The target is the UPF0235 protein CMH81_03230 from Nitrospirales.

Target sequence: MGRPLVATSQNSTIVTVRVLPRSSHDKICGVVDGIIRLRVSAPPVDGKANARCITLLSKELGIPVSAVQIMRGERSRVKLLRIQGMSEHEIFTKLE

Starting nanobody, numbered sequentially along the chain: QVQLQESGGGLVQAGGSLRLSCAASGYGFGARGMGWYRQAPGKEREFVAAINIFRSTNYADSVKGRFTISRDNAKNTVYLQMNSLKPEDTAVYYCAAKRGSAEEFPYWGQGTQVTVSS

The two are predicted to dock like this:
């Protein structure tokens, strides 16, 4: 049986997300030069936009919500997120 | 794609100051980490300073306290203020930009010469 690697071997990727102006539906708008573009149906109030970004990315990437974390930019339209279990190439391929 | 153009280099006496500018064109300046590197003749290109999208900065030990990196996202420009210049700072200075959150700087300007005379 292949030995599972300890937590230090878990693939974790930091991505830059730009939240475009609010829309009626949450959607991924593509990847431009390594920057994920998306829209969510919430203003940046009480963290609702953050929760929607996490949920949207979890759904689009097919990974659990717990694998998506906002690292910085909670109150900014440009956010840094950590994605566990996927390489940058895998992430961008699914979102493009 | 992003394109970078440095300016502000020149000849300056030791102890003097220069301010370098790097104008960026292309998508997403405010979403990119930016940096400065330098290369003296016969030496490898070396890191000088970086600034991330939240304006946190990082400096090589040799320039800490003398150089300041900053950015103006409205003008798509990154700056390097260089004070207390030494002959050892003589180099071609390159502006560099990241692709998204990647650690690498794949985009580079053509460089601007800084010469510090004693």
């Amino acid at each position: 049986m292949g030995r599972p690697l300890v937590a230090t071997s878990q693939n974790s990727t930091i991505v830059t997300v730009r939240v475009l102006p609010r829309s009626s539906h949450d959607k991924i708008c593509g990847v431009v030069d390594g920057i994920i573009r998306l829209r969510v149906s919430a203003p940046p109030v009480d963290g609702k936009a953050n929760a929607r970004c996490i949920t949207l990315l979890s759904k689009e990437l097919g990974i659990p919500v717990s694998a998506v974390q906002i690292m910085r930019g909670e109150r900014s339209r440009v956010k840094l997120l950590r994605i566990q279990g996927m390489s940058e190439h895998e992430i961008f391929t699914k979102l493009e | 794609q992003v394109q970078l153009q440095e300016s502000g280099g020149g000849l300056v006496q030791a102890g003097g100051s220069l301010r370098l500018s790097c104008a960026a064109s292309g998508y997403g300046f405010g979403a990119r980490g930016m940096g400065w590197y330098r290369q003296a003749p016969g030496k490898e290109r070396e890191f000088v300073a970086a600034i991330n999208i939240f304006r946190s900065t990082n400096y090589a030990d040799s320039v800490k306290g003398r150089f300041t990196i900053s950015r103006d996202n409205a003008k798509n420009t990154v700056y390097l203020q260089m004070n207390s210049l030494k002959p050892e700072d003589t180099a071609v200075y390159y502006c560099a930009a990241k692709r998204g959150s990647a650690e690498e700087f794949p985009y580079w300007g053509q460089g601007t010469q800084v010469t510090v005379s004693s």

All structures and changes in binding are computed predictions, and none has been checked by experiment.

## Variant 1

The nanobody receives R32E, F54Y and G100Y. Its R32 forms a salt bridge with target D33, G100 makes a backbone-to-backbone hydrogen bond with the same aspartate, and F54 rests against target R72, G73 and L80.

The variant scores far below the starting sequence, which remains the working design. No reliable binding geometry emerges. Glutamate may repel D33, but the other mutations could matter as much.

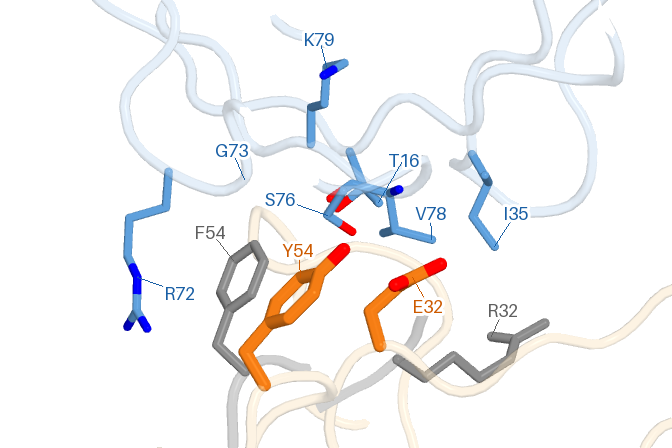
F54Y and R32E overlaid on the earlier pose near target I35, R72 and V78, with old side chains gray, new ones orange and target residues blue. Throughout, dashed lines are the polar contacts of just the one model drawn; some don't hold up in repeat predictions, and the text doesn't count them.

## Variant 2

Y27M changes a CDR1 tyrosine that lies against target V32, I35 and R37 and hydrogen-bonds to R37. In CDR3, G100P alters the backbone partner of target D33, and S101G removes a side chain beside target I14, V15 and T16.

Predicted binding is greatly reduced, and the complex is uncertain. Proline lacks an amide hydrogen and restricts the backbone, so it could disrupt the pairing with D33.

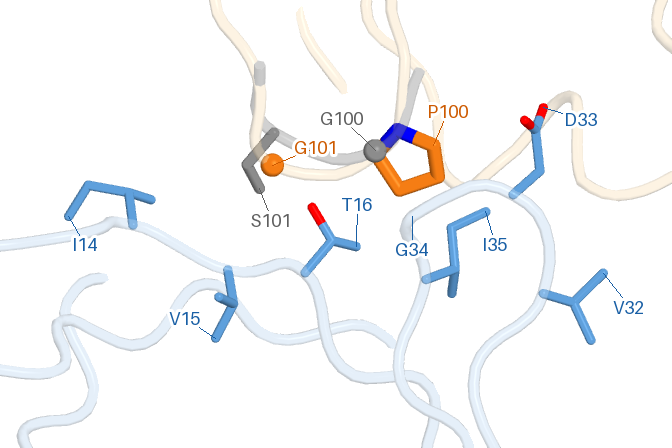
S101G and G100P overlaid on the earlier pose, with target I14, T16 and D33.

## Variant 3

Y27F removes the hydroxyl from the tyrosine bonded to target R37. I53M changes a CDR2 contact with target V78 and L80, and S101Q lengthens the serine that hydrogen-bonds to target T16.

This combination ranks far lower and has no dependable pose. Glutamine may be too long for the space beside T16, although it is not tested alone.

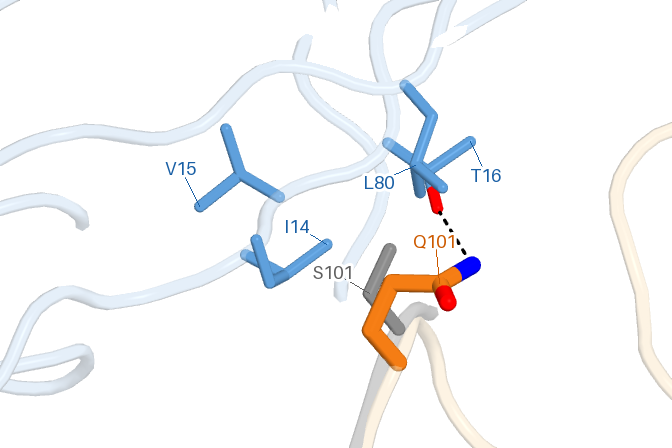
S101Q beside target I14, V15, T16 and L80.

## Variant 4

The mutations are G28A, F54Y and Y107G. G28 only grazes target I35, F54 covers target R72, G73 and L80, and Y107 in CDR3 both leans on and hydrogen-bonds to target D33.

The result is far inferior by the score, with the nanobody's placement unresolved. Glycine strips away the whole side chain at 107, plausibly costing support around D33.

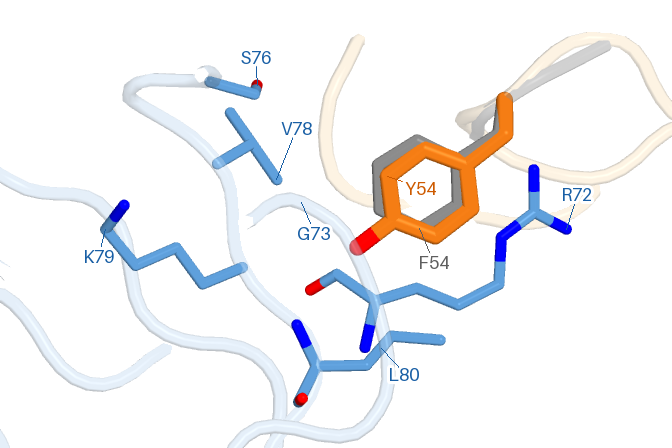
F54Y overlaid on the earlier pose, near target R72, G73 and L80.

## Variant 5

R32A removes the charge paired with target D33, and F54H puts a smaller, more polar ring at the contact with target R72, G73 and L80. A102L changes a CDR3 residue with no persistent target contact.

The variant scores far below the working design. With no trustworthy complex to inspect, the loss cannot be traced to a particular contact.

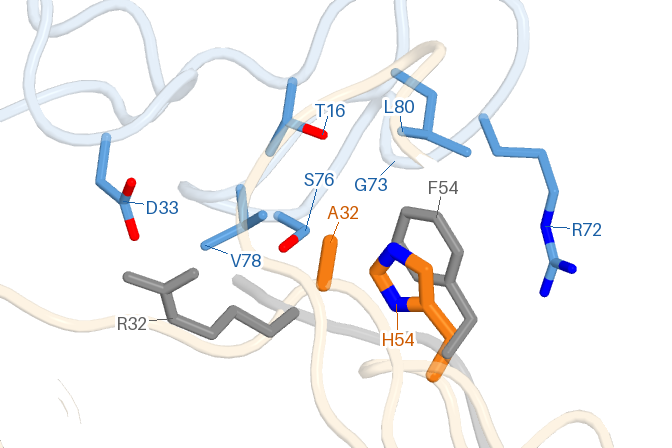
F54H and R32A overlaid on the earlier pose, with target D33, R72 and L80.

## Variant 6

Three CDR3 positions change through R99L, G100F and A102E. R99 touches target D33 and forms a salt bridge with target E88, G100 pairs with the D33 backbone, and A102 has no stable partner.

Predicted binding is sharply reduced, and no convincing pose is found. Leucine cannot replace the ionic bond to E88, and phenylalanine may crowd the close backbone approach.

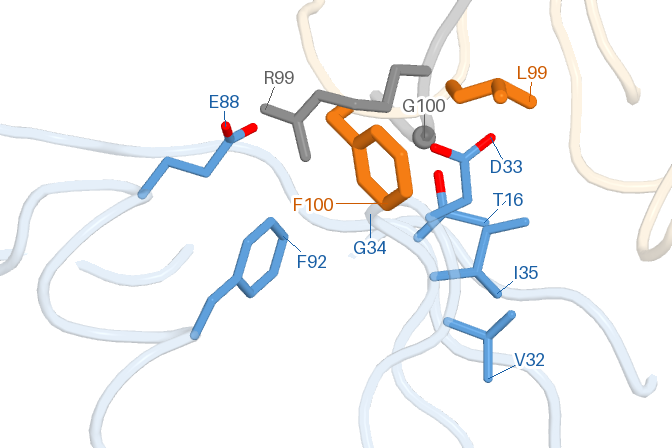
G100F and R99L overlaid on the earlier pose, near target D33, G34 and E88.

## Variant 7

F54Q replaces the ring lying on target R72, G73 and L80, while S56D replaces a CDR2 serine hydrogen-bonded to R72. A102L again enlarges a residue without a lasting contact.

This variant ranks far lower, and its binding geometry is uncertain. Aspartate could in principle attract R72, but any such benefit is evidently too small to offset the rest, perhaps including the loss of the ring.

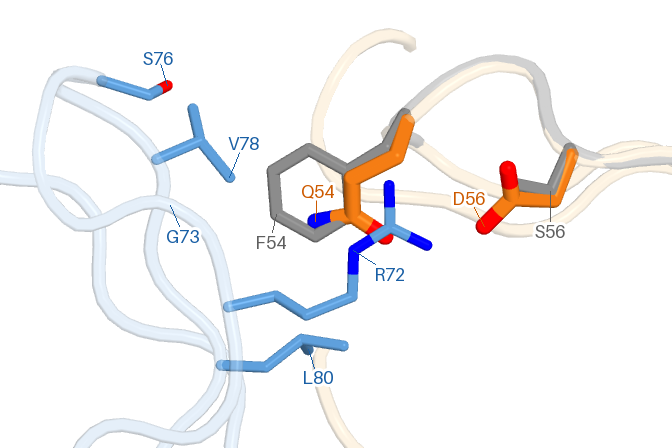
F54Q and S56D overlaid on the earlier pose, with target R72, G73 and L80.

## Variant 8

Y27D changes the tyrosine against target V32, I35 and R37. A31I enlarges a CDR1 alanine touching target I35 and V78, and S101F enlarges the serine beside target I14, V15 and T16.

The design is far inferior by the score and cannot be placed with confidence. Added bulk at two existing contacts may hold the surfaces apart. The starting sequence is still the working design.

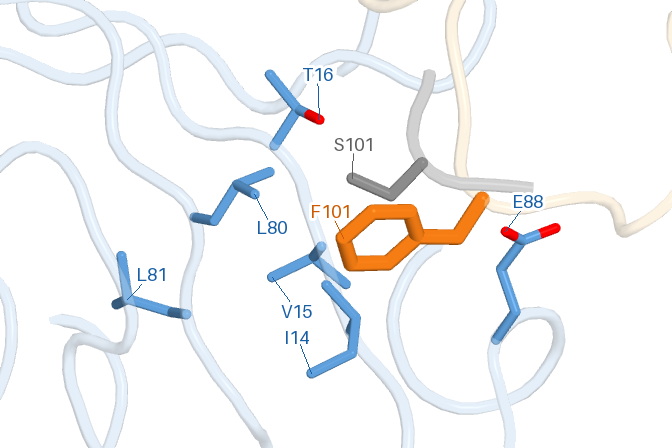
S101F overlaid on the earlier pose, near target I14, V15 and T16.

## Variant 9

G30D alone adds an acidic side chain to CDR1, where the glycine has no consistent contact with the target.

Predicted binding is improved, and this becomes the working design. D30 forms a salt bridge with target R18. Because nothing else is mutated, the gain belongs to G30D, probably because it supplies a complementary charge without sacrificing an existing side-chain contact.

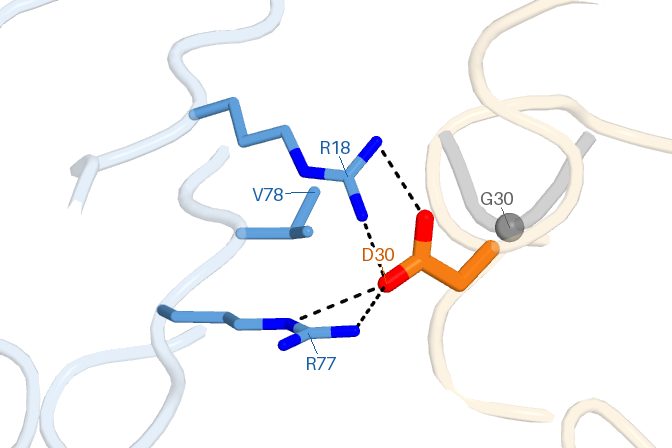
G30D with target R18, R77 and V78.

## Variant 10

Next come R32Y, I53V and P106A. In the working design, R32 lies against target D33 and forms a salt bridge with it, I53 only brushes target T16 and V78, and P106 in CDR3 has no regular partner.

The variant scores above the working design, and all three mutations are kept. Y32 hydrogen-bonds to D33 and packs against target I35, V53 settles on V78, and A106 remains without steady contact. Elsewhere, F54 reaches target S76 and S101 gains a backbone hydrogen bond to T16, while Y27 loses I35 and R99 loses its packing and salt bridge with D33.

Tyrosine may suit this spot because it serves both a polar and a nonpolar neighbor, but its contribution is not isolated.

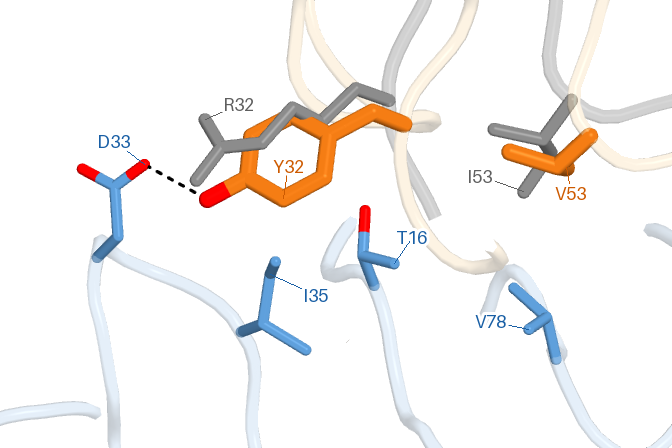
R32Y and I53V with target T16, D33, I35 and V78.

## Variant 11

This variant combines G28F, N52D and S101A. G28 makes only marginal contact with target R18, as does N52 in CDR2 with target R72. S101 sits against target I14, V15 and T16, hydrogen-bonding to T16 through both side chain and backbone.

It is far superior by the score and becomes the working design. F28 packs against target R18, L20 and R37, and D52 forms a salt bridge with R72. A101 gives up the hydroxyl bond but retains the backbone bond to T16 and the packing on I14 and V15. Nanobody V2 gains a backbone hydrogen bond to target D33, A31 meets R18 and Y32 packs on D33, while F54 leaves target S76.

Arginines offer flat faces and hydrocarbon stems to an aromatic ring, so F28 is a plausible source of the gain, though the three mutations share the credit.

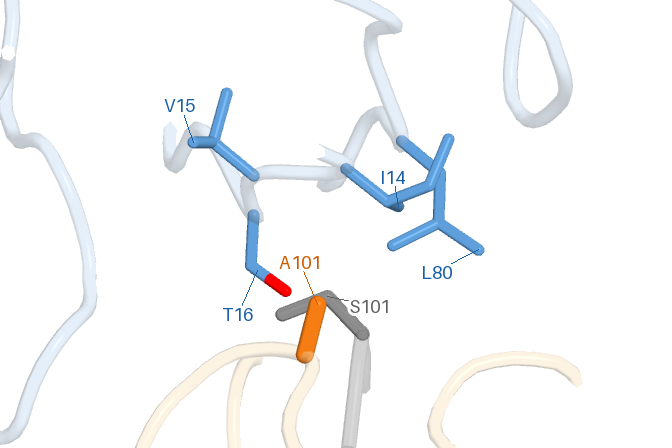
S101A beside target I14, V15, T16 and L80.

## Variant 12

D30E lengthens the acid paired with target R18, V53I restores the original residue at the contact with target V78, and Y107H replaces the tyrosine bonded to target D33.

The variant ranks far lower. E30 keeps the R18 salt bridge and also reaches target R77 and V78, while I53 packs on target L80. H107, however, has no stable contact, nanobody Q1 and V2 lose D33, and F28 loses target L20. The weakened hold on D33 may outweigh the extra salt bridge.

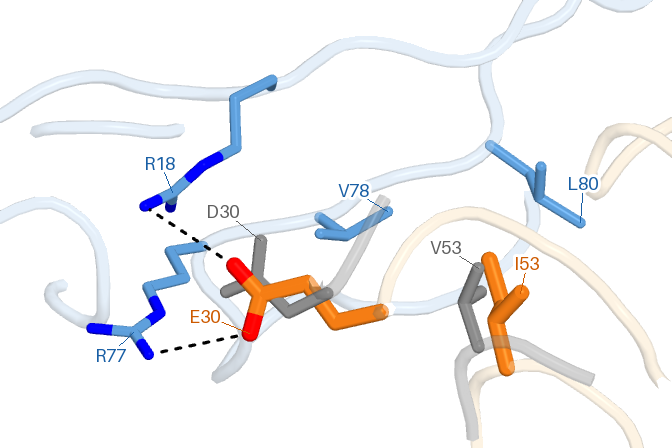
D30E and V53I with target R18, R77, V78 and L80.

## Variant 13

D30A removes the charge facing target R18. Y32N and Y107P replace the two tyrosines that pack against and hydrogen-bond to target D33, with Y32 also touching target I35.

Predicted binding is greatly reduced, leaving no credible pose. Losing contacts at R18 and D33 together is a likely cause.

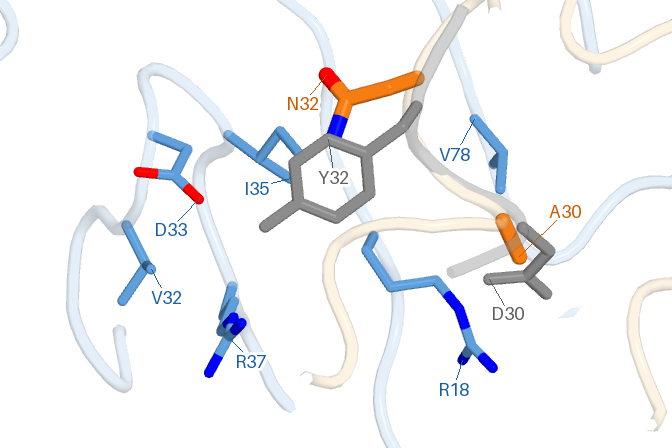
D30A and Y32N overlaid on the earlier pose, near target R18, D33 and I35.

## Variant 14

The single mutation D52H replaces the aspartate that forms a salt bridge with target R72.

Predicted binding is essentially unchanged, and the working design keeps D52. H52 only skims target R72 and L80, while D30 picks up target V78. The salt bridge thus seems dispensable, suggesting that the gain in variant 11 owes more to G28F, S101A or both.

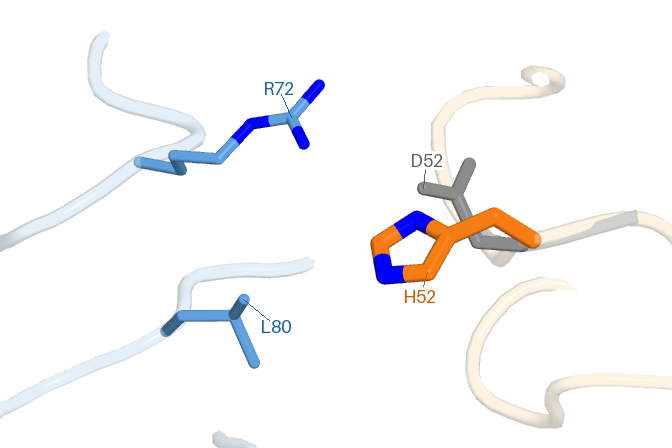
D52H with target R72 and L80.

## Variant 15

V53Y, F54E and S56D all fall in CDR2. V53 rests on target V78, F54 spans target R72, G73, V78 and L80, and S56 now scarcely contacts R72.

The variant scores far below the working design, with no well-defined pose. Acids might complement R72, but glutamate is a poor match for V78 and L80, and tyrosine may overfill position 53.

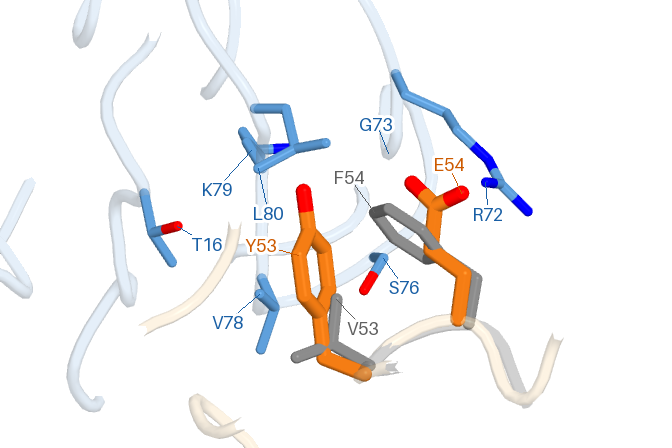
F54E and V53Y overlaid on the earlier pose, near target R72, V78 and L80.

## Variant 16

G100N alone adds a side chain to the glycine whose backbone hydrogen-bonds to that of target D33.

It is far inferior by the score. N100 bonds to the backbone of target I14 instead, nanobody Q1 and V2 lose D33, and A31 loses target R18. Glycine probably permits a close approach or backbone shape that larger residues cannot, which also fits the variants carrying tyrosine, proline or phenylalanine here.

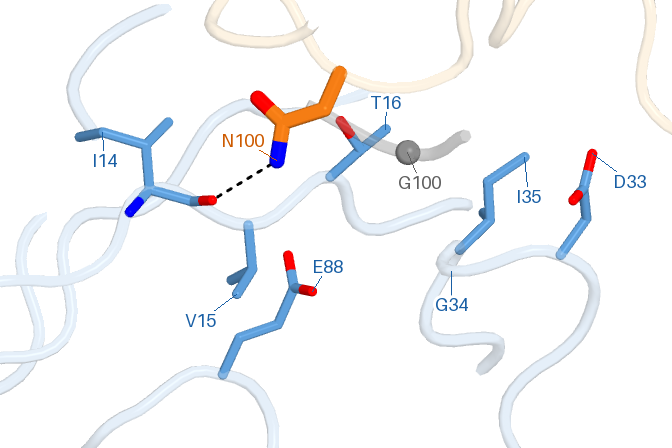
G100N among target I14, T16, D33 and G34.

## Variant 17

F54Y adds a hydroxyl to the ring on target R72, G73, V78 and L80. S56Y enlarges a serine that grazes R72, and Y107K replaces a tyrosine bonded to target D33.

This design ranks far lower. Y54 trades packing on V78 for a hydrogen bond to its backbone, Y56 lies against R72, and K107 forms a salt bridge with D33. Nanobody Q1 and V2 again lose D33. The new contacts look reasonable and do not explain the drop, although disturbance around D33 may contribute.

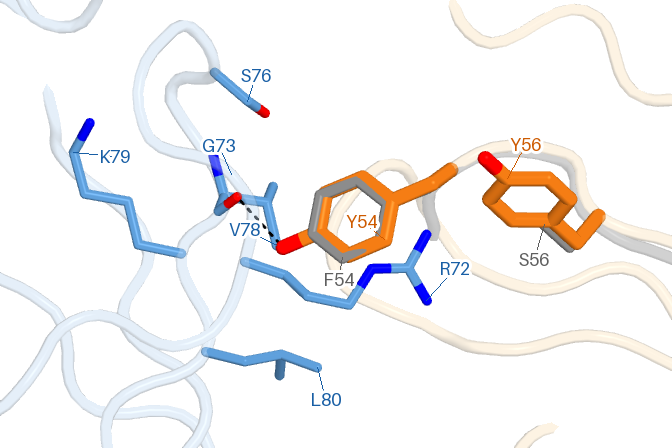
F54Y and S56Y with target R72, G73, V78 and L80.

## Variant 18

Y32F removes the hydroxyl from the tyrosine bonded to target D33. F54I replaces the ring across target R72, G73, V78 and L80, and S56D changes a marginal contact with R72.

Predicted binding is strongly reduced, and the pose is unreliable. Hydrophobic character alone may not substitute for the hydrogen bond at 32 or the flat ring at 54.

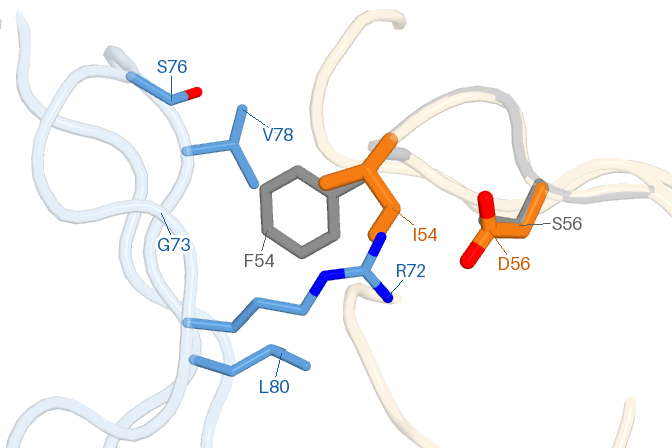
F54I and S56D overlaid on the earlier pose, near target R72, V78 and L80.

## The final design

Variant 11 is the best overall, carrying G28F, G30D, R32Y, N52D, I53V, S101A and P106A. It ranks far higher than the starting nanobody, and its interface is predicted with confidence.

Final sequence: QVQLQESGGGLVQAGGSLRLSCAASGYFFDAYGMGWYRQAPGKEREFVAAIDVFRSTNYADSVKGRFTISRDNAKNTVYLQMNSLKPEDTAVYYCAAKRGAAEEFAYWGQGTQVTVSS

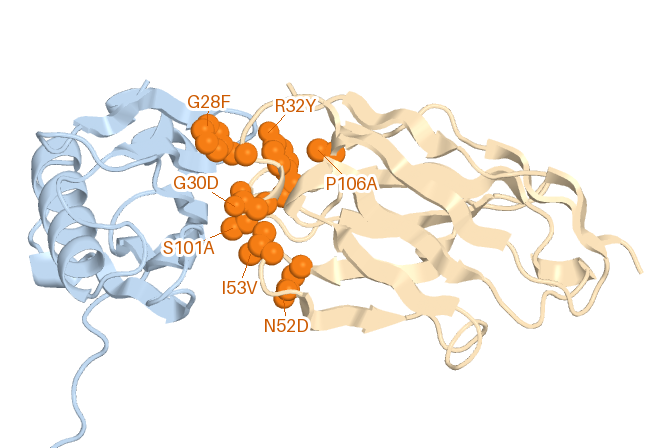
The final complex, with the target pale blue, the nanobody pale orange and side chains that differ from the start as orange spheres.

## What this target wants

The predictions favor surrounding target D33 with tyrosines at nanobody positions 32 and 107 and backbone hydrogen bonds from G100 and V2. Nearby, R99 pairs with target E88 and packs on target D33, G34 and F92.

At target R18, they favor aspartate at nanobody position 30, together with phenylalanine at 28, which also covers target L20 and R37. Small residues fit at 31, against target I35 and V78, and at 101, beside target I14 to T16. In CDR2, the favored pairing is valine at 53 and phenylalanine at 54, over target V78, L80 and R72, while position 52 accepts aspartate or histidine.

The clearest thing to avoid is a side chain at nanobody position 100. Bulk at 101 and replacements for F54 or Y107 also appear only in lower-ranking variants, though always alongside other mutations. An added salt bridge is no guarantee of better predicted binding, especially when the contacts around target D33 are lost.